Scientist: The target is a small CPxCG-related zinc finger protein from Haloarculaceae, with this sequence: MIVRKHPDARCPHCGSPLYYGLKSEPTGWTARYDCTAAEGCGREFTVGRIDRASVESEDGAYERARQFGDEIYKR

The starting binder is a nanobody, numbered sequentially along its chain: QLQLVESGGGLVQAGGSLRLSCTASGSIYRMGWFRQGPGKEREFVAVIKIRGGITYYVDSVKGRFTISRDNAKNTLYLQMNSLKSEDTAVYYCAAARTYYSGKDYWGKGTRVTVSS

Computed backbone of the complex, before any changes:
Amino acid sequence: MIVRKHPDARCPHCGSPLYYGLKSEPTGWTARYDCTAAEGCGREFTVGRIDRASVESEDGAYERARQFGDEIYKR
Amino acid sequence: QLQLVESGGGLVQAGGSLRLSCTASGSIYRMGWFRQGPGKEREFVAVIKIRGGITYYVDSVKGRFTISRDNAKNTLYLQMNSLKSEDTAVYYCAAARTYYSGKDYWGKGTRVTVSS
């Protein structure tokens, strides 16, 4: 899985920066968050679905996945 | 205590390849590679979760780096291909012994220098 560092989201259990990625689905993606930073606890989170029709590209899907973190894991 | 021993760093020309190794003493839940370039914070590169063999990569190494593990030798590998000058860094092996541990164990690092 290819992941990107979230600029603001922090793990609710250990406070480490979160990384987010996409799990492929037949109709789009599932947004996944992972606590895989240097001192991260290794927890994984599924935060929402992204329909392929709702975005123009995979980069758009990554942006949508990032937005889930702004709503759920801000701070 | 878990001990991590890294090897395989060195000087390589851009476009070249290197293979890093990290041998662990003891049971491991997940292992990974991190790197710290000159004047930069330490960043995530790749991790493998031992249970299930699931791998994660930072976007900047997509298609160039491959993480793998030899369970019999308890050894983690990072195959680095198509190396670029921005890959120049000290590469650290890291491991977590238990699920949800907030404490990672770290090697001392191995230096990779990519010349143009």

Colleague: Every structure and every effect on binding we discuss is predicted by computation rather than measured.

Scientist: The first round puts threonine in place of the binder's Arg30, which hydrogen-bonds to the target's Gly40 backbone and rests against Gly42. What happens?

Colleague: It ranks far worse than the start, with no reliable pose. Threonine is probably too short to reach that backbone.

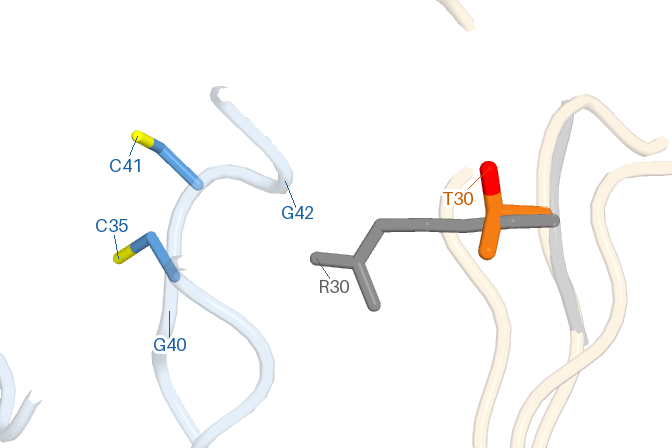
Threonine (orange) in place of Arg30 (gray), overlaid on the earlier pose, with target Gly40, Cys41 and Gly42 in blue. Dashes in these pictures mark polar contacts in a single prediction; the text counts only contacts that most of the models share.

Scientist: What about threonine in place of Ile28 and tyrosine in place of Lys49? Ile28 has no steady target contact, while Lys49 forms a salt bridge with target Glu44.

Colleague: That pair ranks far worse and cannot be placed confidently. Losing the charge pairing is a plausible cause, though the substitutions aren't separated.

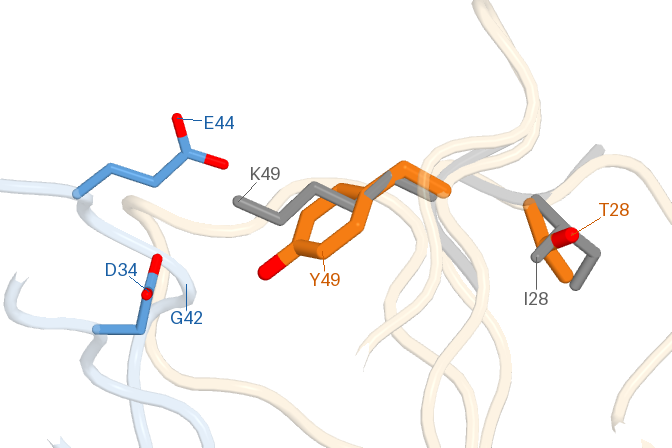
Threonine in place of Ile28 and tyrosine in place of Lys49, with target Asp34, Gly42 and Glu44.

Scientist: Next come histidine in place of Lys49 and arginine in place of Tyr56. That tyrosine lies against target Met1 and Asp34, hydrogen-bonding to Asp34 and Glu44.

Colleague: The ranking is far worse, and no trustworthy pose emerges. Both binder partners of target Glu44 change at once, so either substitution could be responsible.

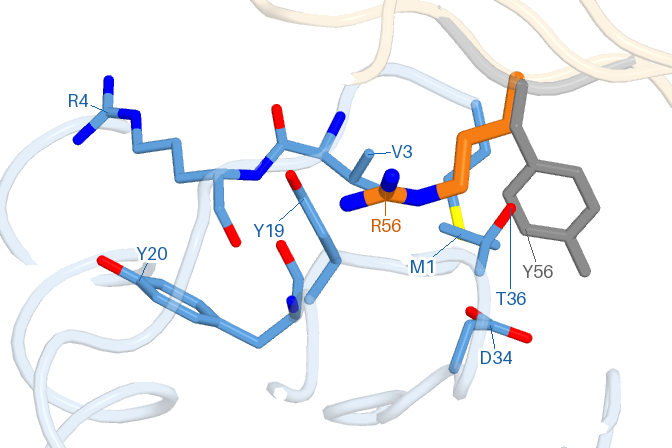
Arginine in place of Tyr56, with target Met1, Val3, Tyr19 and Asp34.

Scientist: And phenylalanine in place of Arg30, with alanine in place of Tyr100, which leans on target Arg43?

Colleague: Far worse than the start, with its placement uncertain. Phenylalanine's side chain cannot donate arginine's hydrogen bond, and alanine offers little packing surface. Both losses may matter.

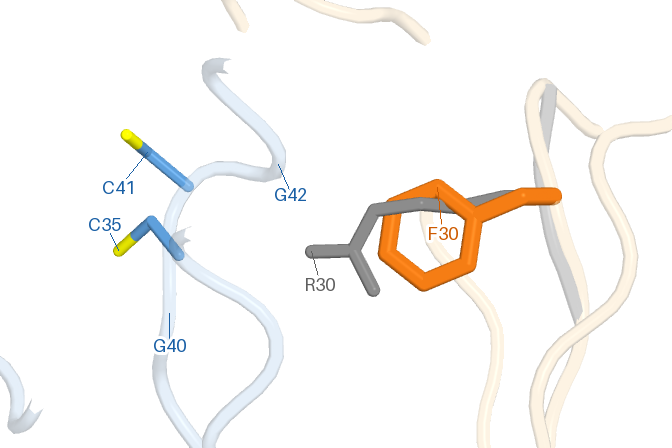
Phenylalanine in place of Arg30, with target Cys35, Gly40, Cys41 and Gly42.

Scientist: How does alanine in place of Tyr99 fare? That tyrosine makes no consistent contact with the target.

Colleague: It ranks far worse and yields no dependable pose. The contacts don't explain this; perhaps the ring supports the binder's own loop in this version.

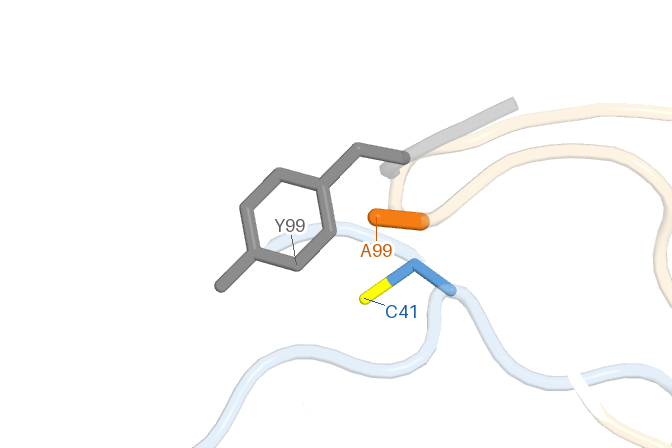
Alanine in place of Tyr99, with target Cys41.

Scientist: What about tyrosine in place of Arg30, the partner of the target's Gly40 backbone?

Colleague: This too ranks far worse, without a settled pose. Bulk and a hydroxyl apparently cannot stand in for arginine's flexible reach and charged, hydrogen-donating tip.

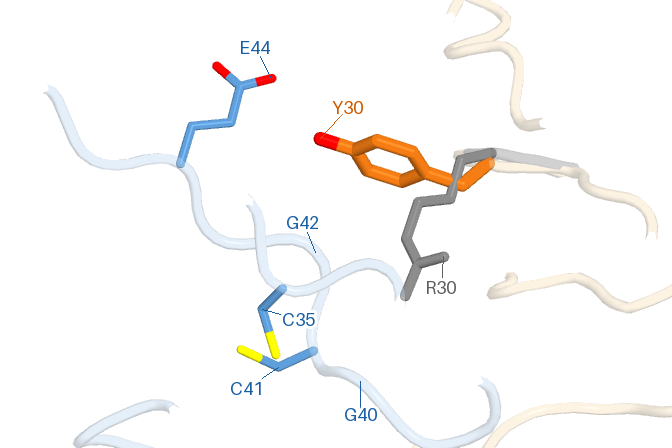
Tyrosine in place of Arg30, with target Gly40, Cys41, Gly42 and Glu44.

Scientist: This round combines tyrosine in place of Lys49 with alanine in place of Tyr100. The old residues meet target Glu44 and Arg43, respectively.

Colleague: The combination ranks far worse, and its pose is unreliable. It plausibly gives up two neighboring holds on one target strand.

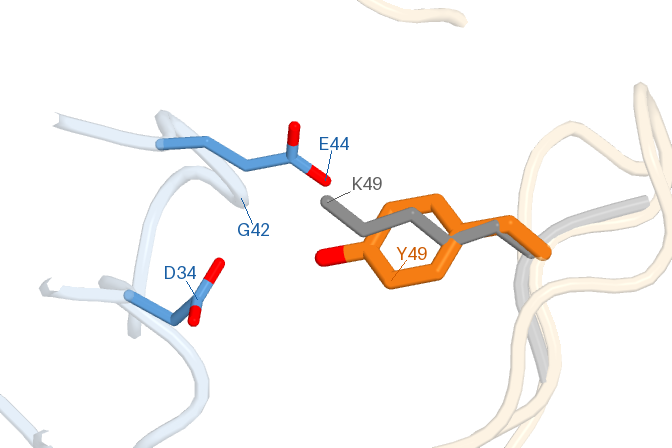
Tyrosine in place of Lys49, with target Asp34, Gly42 and Glu44.

Scientist: And glycine in place of Arg30 with arginine in place of Lys49, changing the partners of target Gly40 and Glu44?

Colleague: Far worse again, with no convincing placement. Arginine keeps the charge at position 49, so I suspect the missing Arg30 side chain, but this pair cannot establish that.

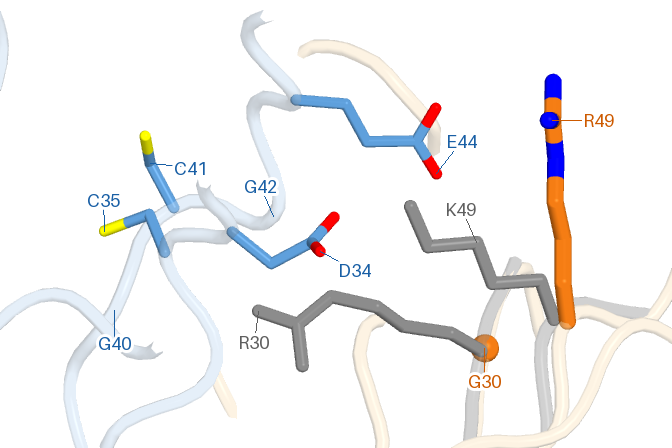
Glycine in place of Arg30 and arginine in place of Lys49, with target Gly40, Gly42 and Glu44.

Scientist: Next is tyrosine in place of Val47, which has no steady target contact, plus histidine in place of Lys49, the partner of target Glu44.

Colleague: The variant ranks far worse, leaving the pose unresolved. Histidine, shorter and mostly neutral, probably sacrifices the salt bridge, and the added tyrosine might crowd its neighbors.

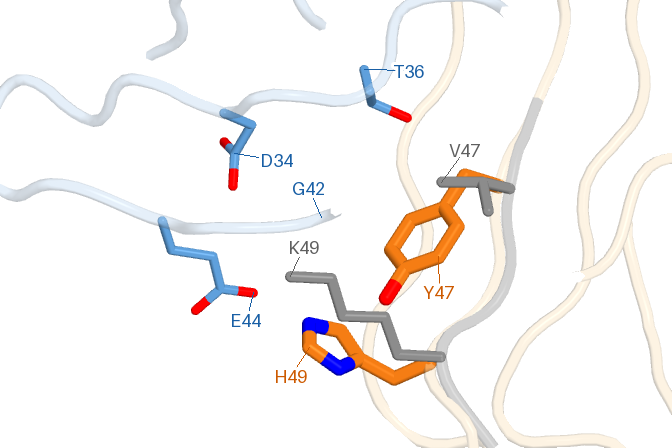
Tyrosine in place of Val47 and histidine in place of Lys49, with target Asp34, Thr36 and Glu44.

Scientist: What of tyrosine in place of Lys49 with serine in place of Tyr100, at the contacts with target Glu44 and Arg43?

Colleague: It ranks far worse, so the start is still the running best. There is no reliable pose, but losing the charge, the ring at position 100 or both could explain it.

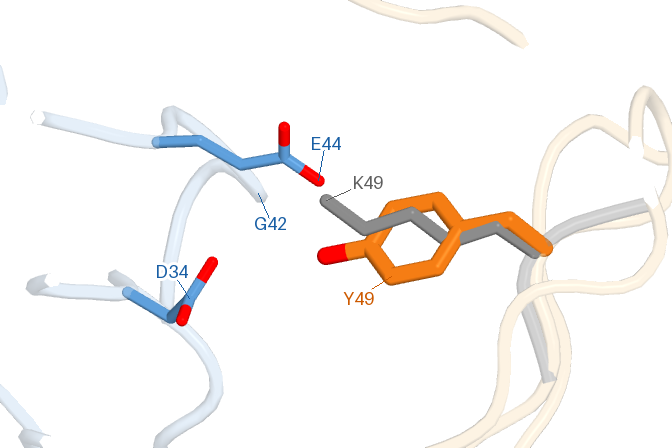
Tyrosine in place of Lys49, with target Asp34, Gly42 and Glu44.

Scientist: Now asparagine in place of Tyr56 alone, where the tyrosine contacts target Met1, Asp34 and Glu44?

Colleague: That ranks far worse, and the binder has no clear position. Asparagine can form hydrogen bonds but may be too short to preserve the packing.

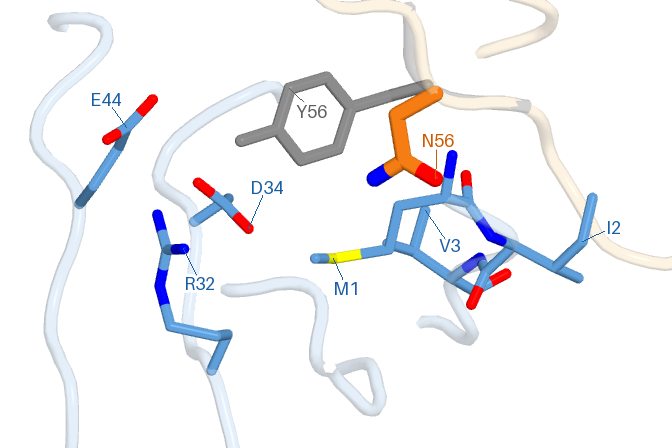
Asparagine in place of Tyr56, with target Met1, Asp34 and Glu44.

Scientist: How about arginine in place of Gly102, which only grazes target Cys41?

Colleague: It ranks far better and becomes the running best. Arg102 settles against target Cys14, and the binder's Lys49 gains a hydrogen bond to the target's Gly42 backbone. The long side chain probably reaches surface that glycine cannot, and replacing glycine may also stiffen the loop.

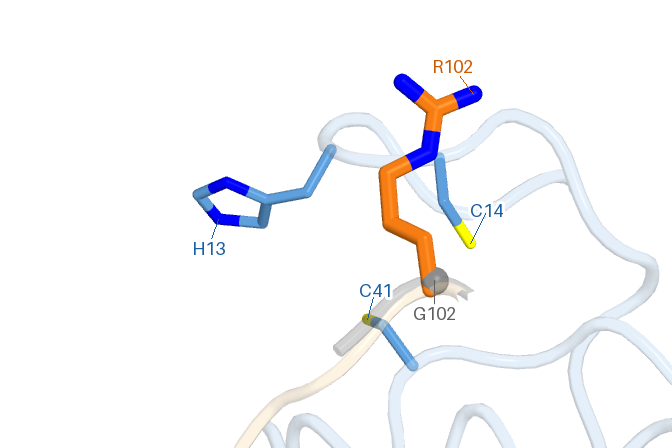
Arginine in place of Gly102, with target His13, Cys14 and Cys41.

Scientist: Keeping Arg102, this round has aspartate in place of Tyr56 and leucine in place of Tyr100. Here Tyr56 touches target Met1, Val3 and Asp34, hydrogen-bonding to Asp34, while Tyr100 covers target Gly42 and Arg43.

Colleague: Against the running best it ranks far worse, with no dependable pose. Short aspartate may lose packing while adding charge near target Asp34, though leucine could also contribute.

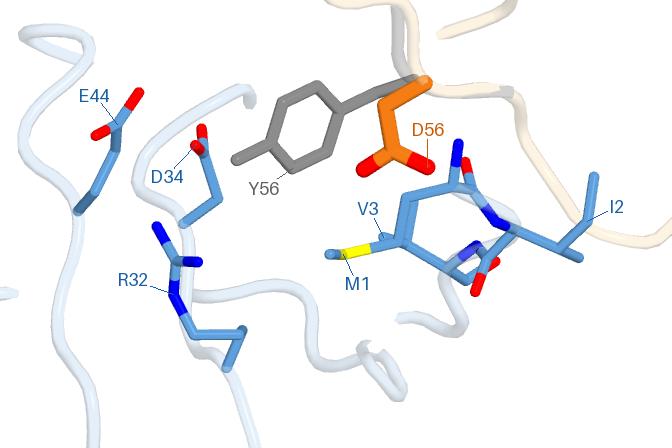
Aspartate in place of Tyr56, with target Met1, Val3, Asp34 and Glu44.

Scientist: What about alanine in place of Tyr99 together with tyrosine in place of Lys103? Tyr99 now brushes target Cys41 and Glu44, and Lys103 has no steady contact.

Colleague: This ranks better, and both substitutions join the running best. Ala99 lightly touches target Cys41 and Gly42, Tyr103 skims target Thr36, Ala37, Ala38 and Gly40, and binder Arg30 regains its hydrogen bond to the Gly40 backbone. The binder's loop may sit more favorably. Since Ala99 ranks far worse in the starting design, its effect seems to depend on its neighbors, and neither substitution gets sole credit.

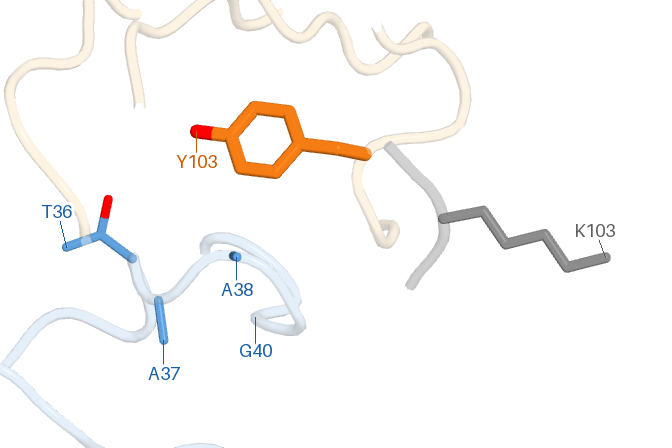
Tyrosine in place of Lys103, with target Thr36, Ala37, Ala38 and Gly40.

Scientist: And glutamate in place of Tyr56? In this design the tyrosine rests on target Met1 and Asp34 and hydrogen-bonds to Asp34 and Glu44.

Colleague: The ranking is about the same, so Tyr56 stays. Glutamate keeps the packing but brings negative charge near target Asp34 and Glu44. Binder Arg30 and Lys49 lose their hydrogen bonds to the target's Cys41 and Gly42 backbones, respectively. Its length may preserve enough packing, though the contacts don't explain why those drawbacks cost so little.

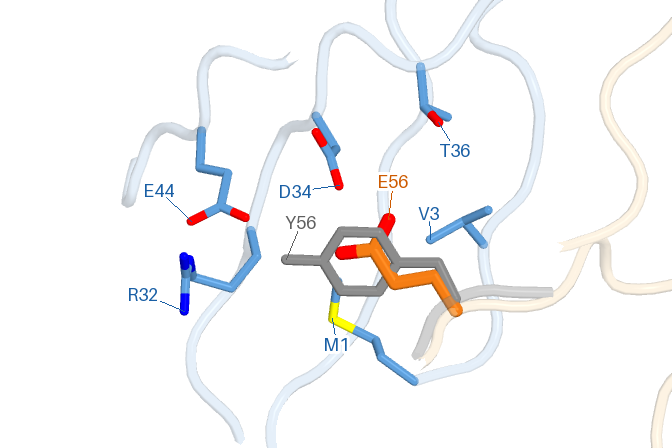
Glutamate in place of Tyr56, with target Met1, Arg32, Asp34 and Glu44.

Scientist: Next are glycine in place of Arg30 and phenylalanine in place of Tyr103. Arg30 hydrogen-bonds to the target's Gly40 and Cys41 backbones and touches Gly42, while Tyr103 skims the same target loop.

Colleague: Together they rank far worse. Gly30 has no steady contact, while Phe103 still brushes target Ala37, Ala38 and Gly40. Binder Tyr100 loses its packing on target Gly42, and binder Ser101 its backbone hydrogen bond with target Cys41. Given the single substitutions at position 30, losing arginine is the likelier cause.

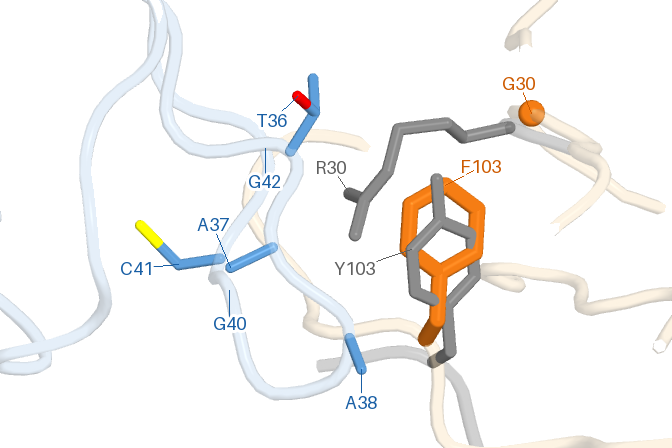
Glycine in place of Arg30 and phenylalanine in place of Tyr103, with target Ala37, Ala38, Gly40 and Cys41.

Scientist: What about tryptophan in place of Tyr100, which lies over target Gly42 and Arg43?

Colleague: It ranks roughly level, and Tyr100 is kept. Tryptophan covers the same residues, suggesting that either aromatic face serves.

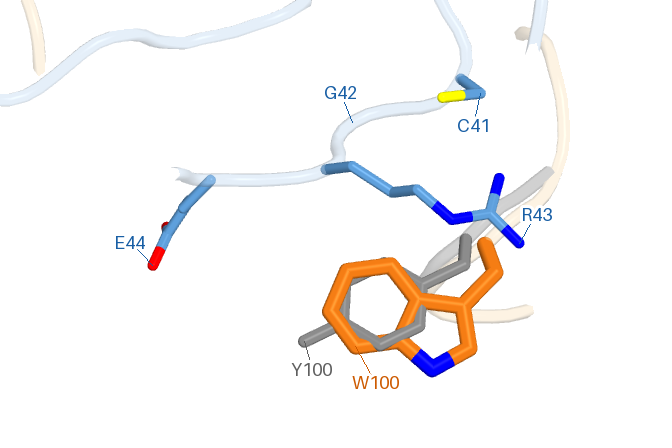
Tryptophan in place of Tyr100, with target Gly42 and Arg43.

Scientist: And glutamine in place of Arg97, which has no lasting target contact?

Colleague: The ranking is essentially unchanged, so Arg97 stays. Glutamine makes no steady contact either, probably because this position lies outside the interface.

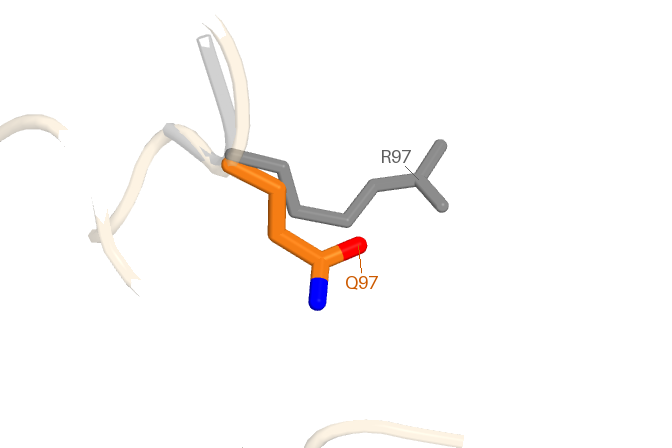
Glutamine in place of Arg97, with no target residue close enough to draw.

Scientist: Which design is best overall?

Colleague: The one carrying Ala99, Arg102 and Tyr103, which ranks far better than the start and has a confidently predicted interface: QLQLVESGGGLVQAGGSLRLSCTASGSIYRMGWFRQGPGKEREFVAVIKIRGGITYYVDSVKGRFTISRDNAKNTLYLQMNSLKSEDTAVYYCAAARTAYSRYDYWGKGTRVTVSS

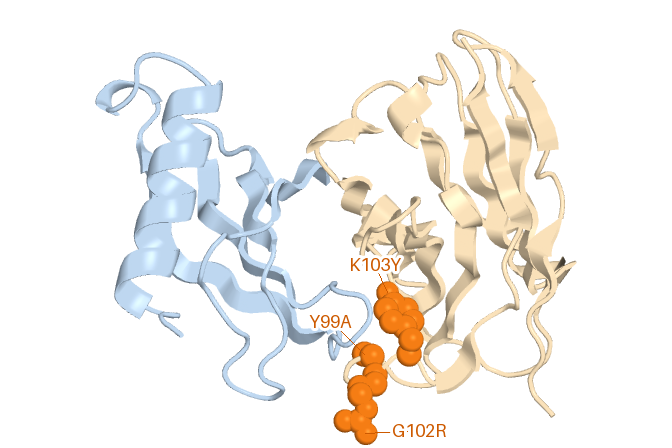
The final complex, target in pale blue and binder in pale orange, with side chains that differ from the start as orange spheres.

Scientist: So what does this target want from a binder?

Colleague: The predictions favor arginine at binder position 30, hydrogen-bonding to the target's Gly40 and Cys41 backbones. They also favor Lys49 pairing with target Glu44, although that lysine never changes alone. Position 56 seems to need enough reach to pack against target Met1 and Asp34, as tyrosine and glutamate do, and position 100 suits an aromatic ring over target Gly42 and Arg43. Arginine is strongly preferred to glycine at 102, though its packing on target Cys14 is not among the final design's steady contacts. Ala99 and Tyr103 help as a pair alongside it.

Unvaried positions carry the rest of the modelled interface. Binder Thr55, Tyr57 and Asp59 pair backbones with the target's first strand, and binder Ser101 does so with target Cys41. Binder Asp59 and Lys62 form salt bridges with target Arg4 and Glu58, while the binder's Phe34, Phe44 and Trp106 supply aromatic packing.

The predictions argue against small or aromatic residues at position 30, short polar ones at 56, and removing the Lys49 charge together with the Tyr100 ring. They also caution against assuming that a residue without target contacts is free to change: Arg97 tolerates glutamine, but Tyr99 in the starting design does not tolerate alanine.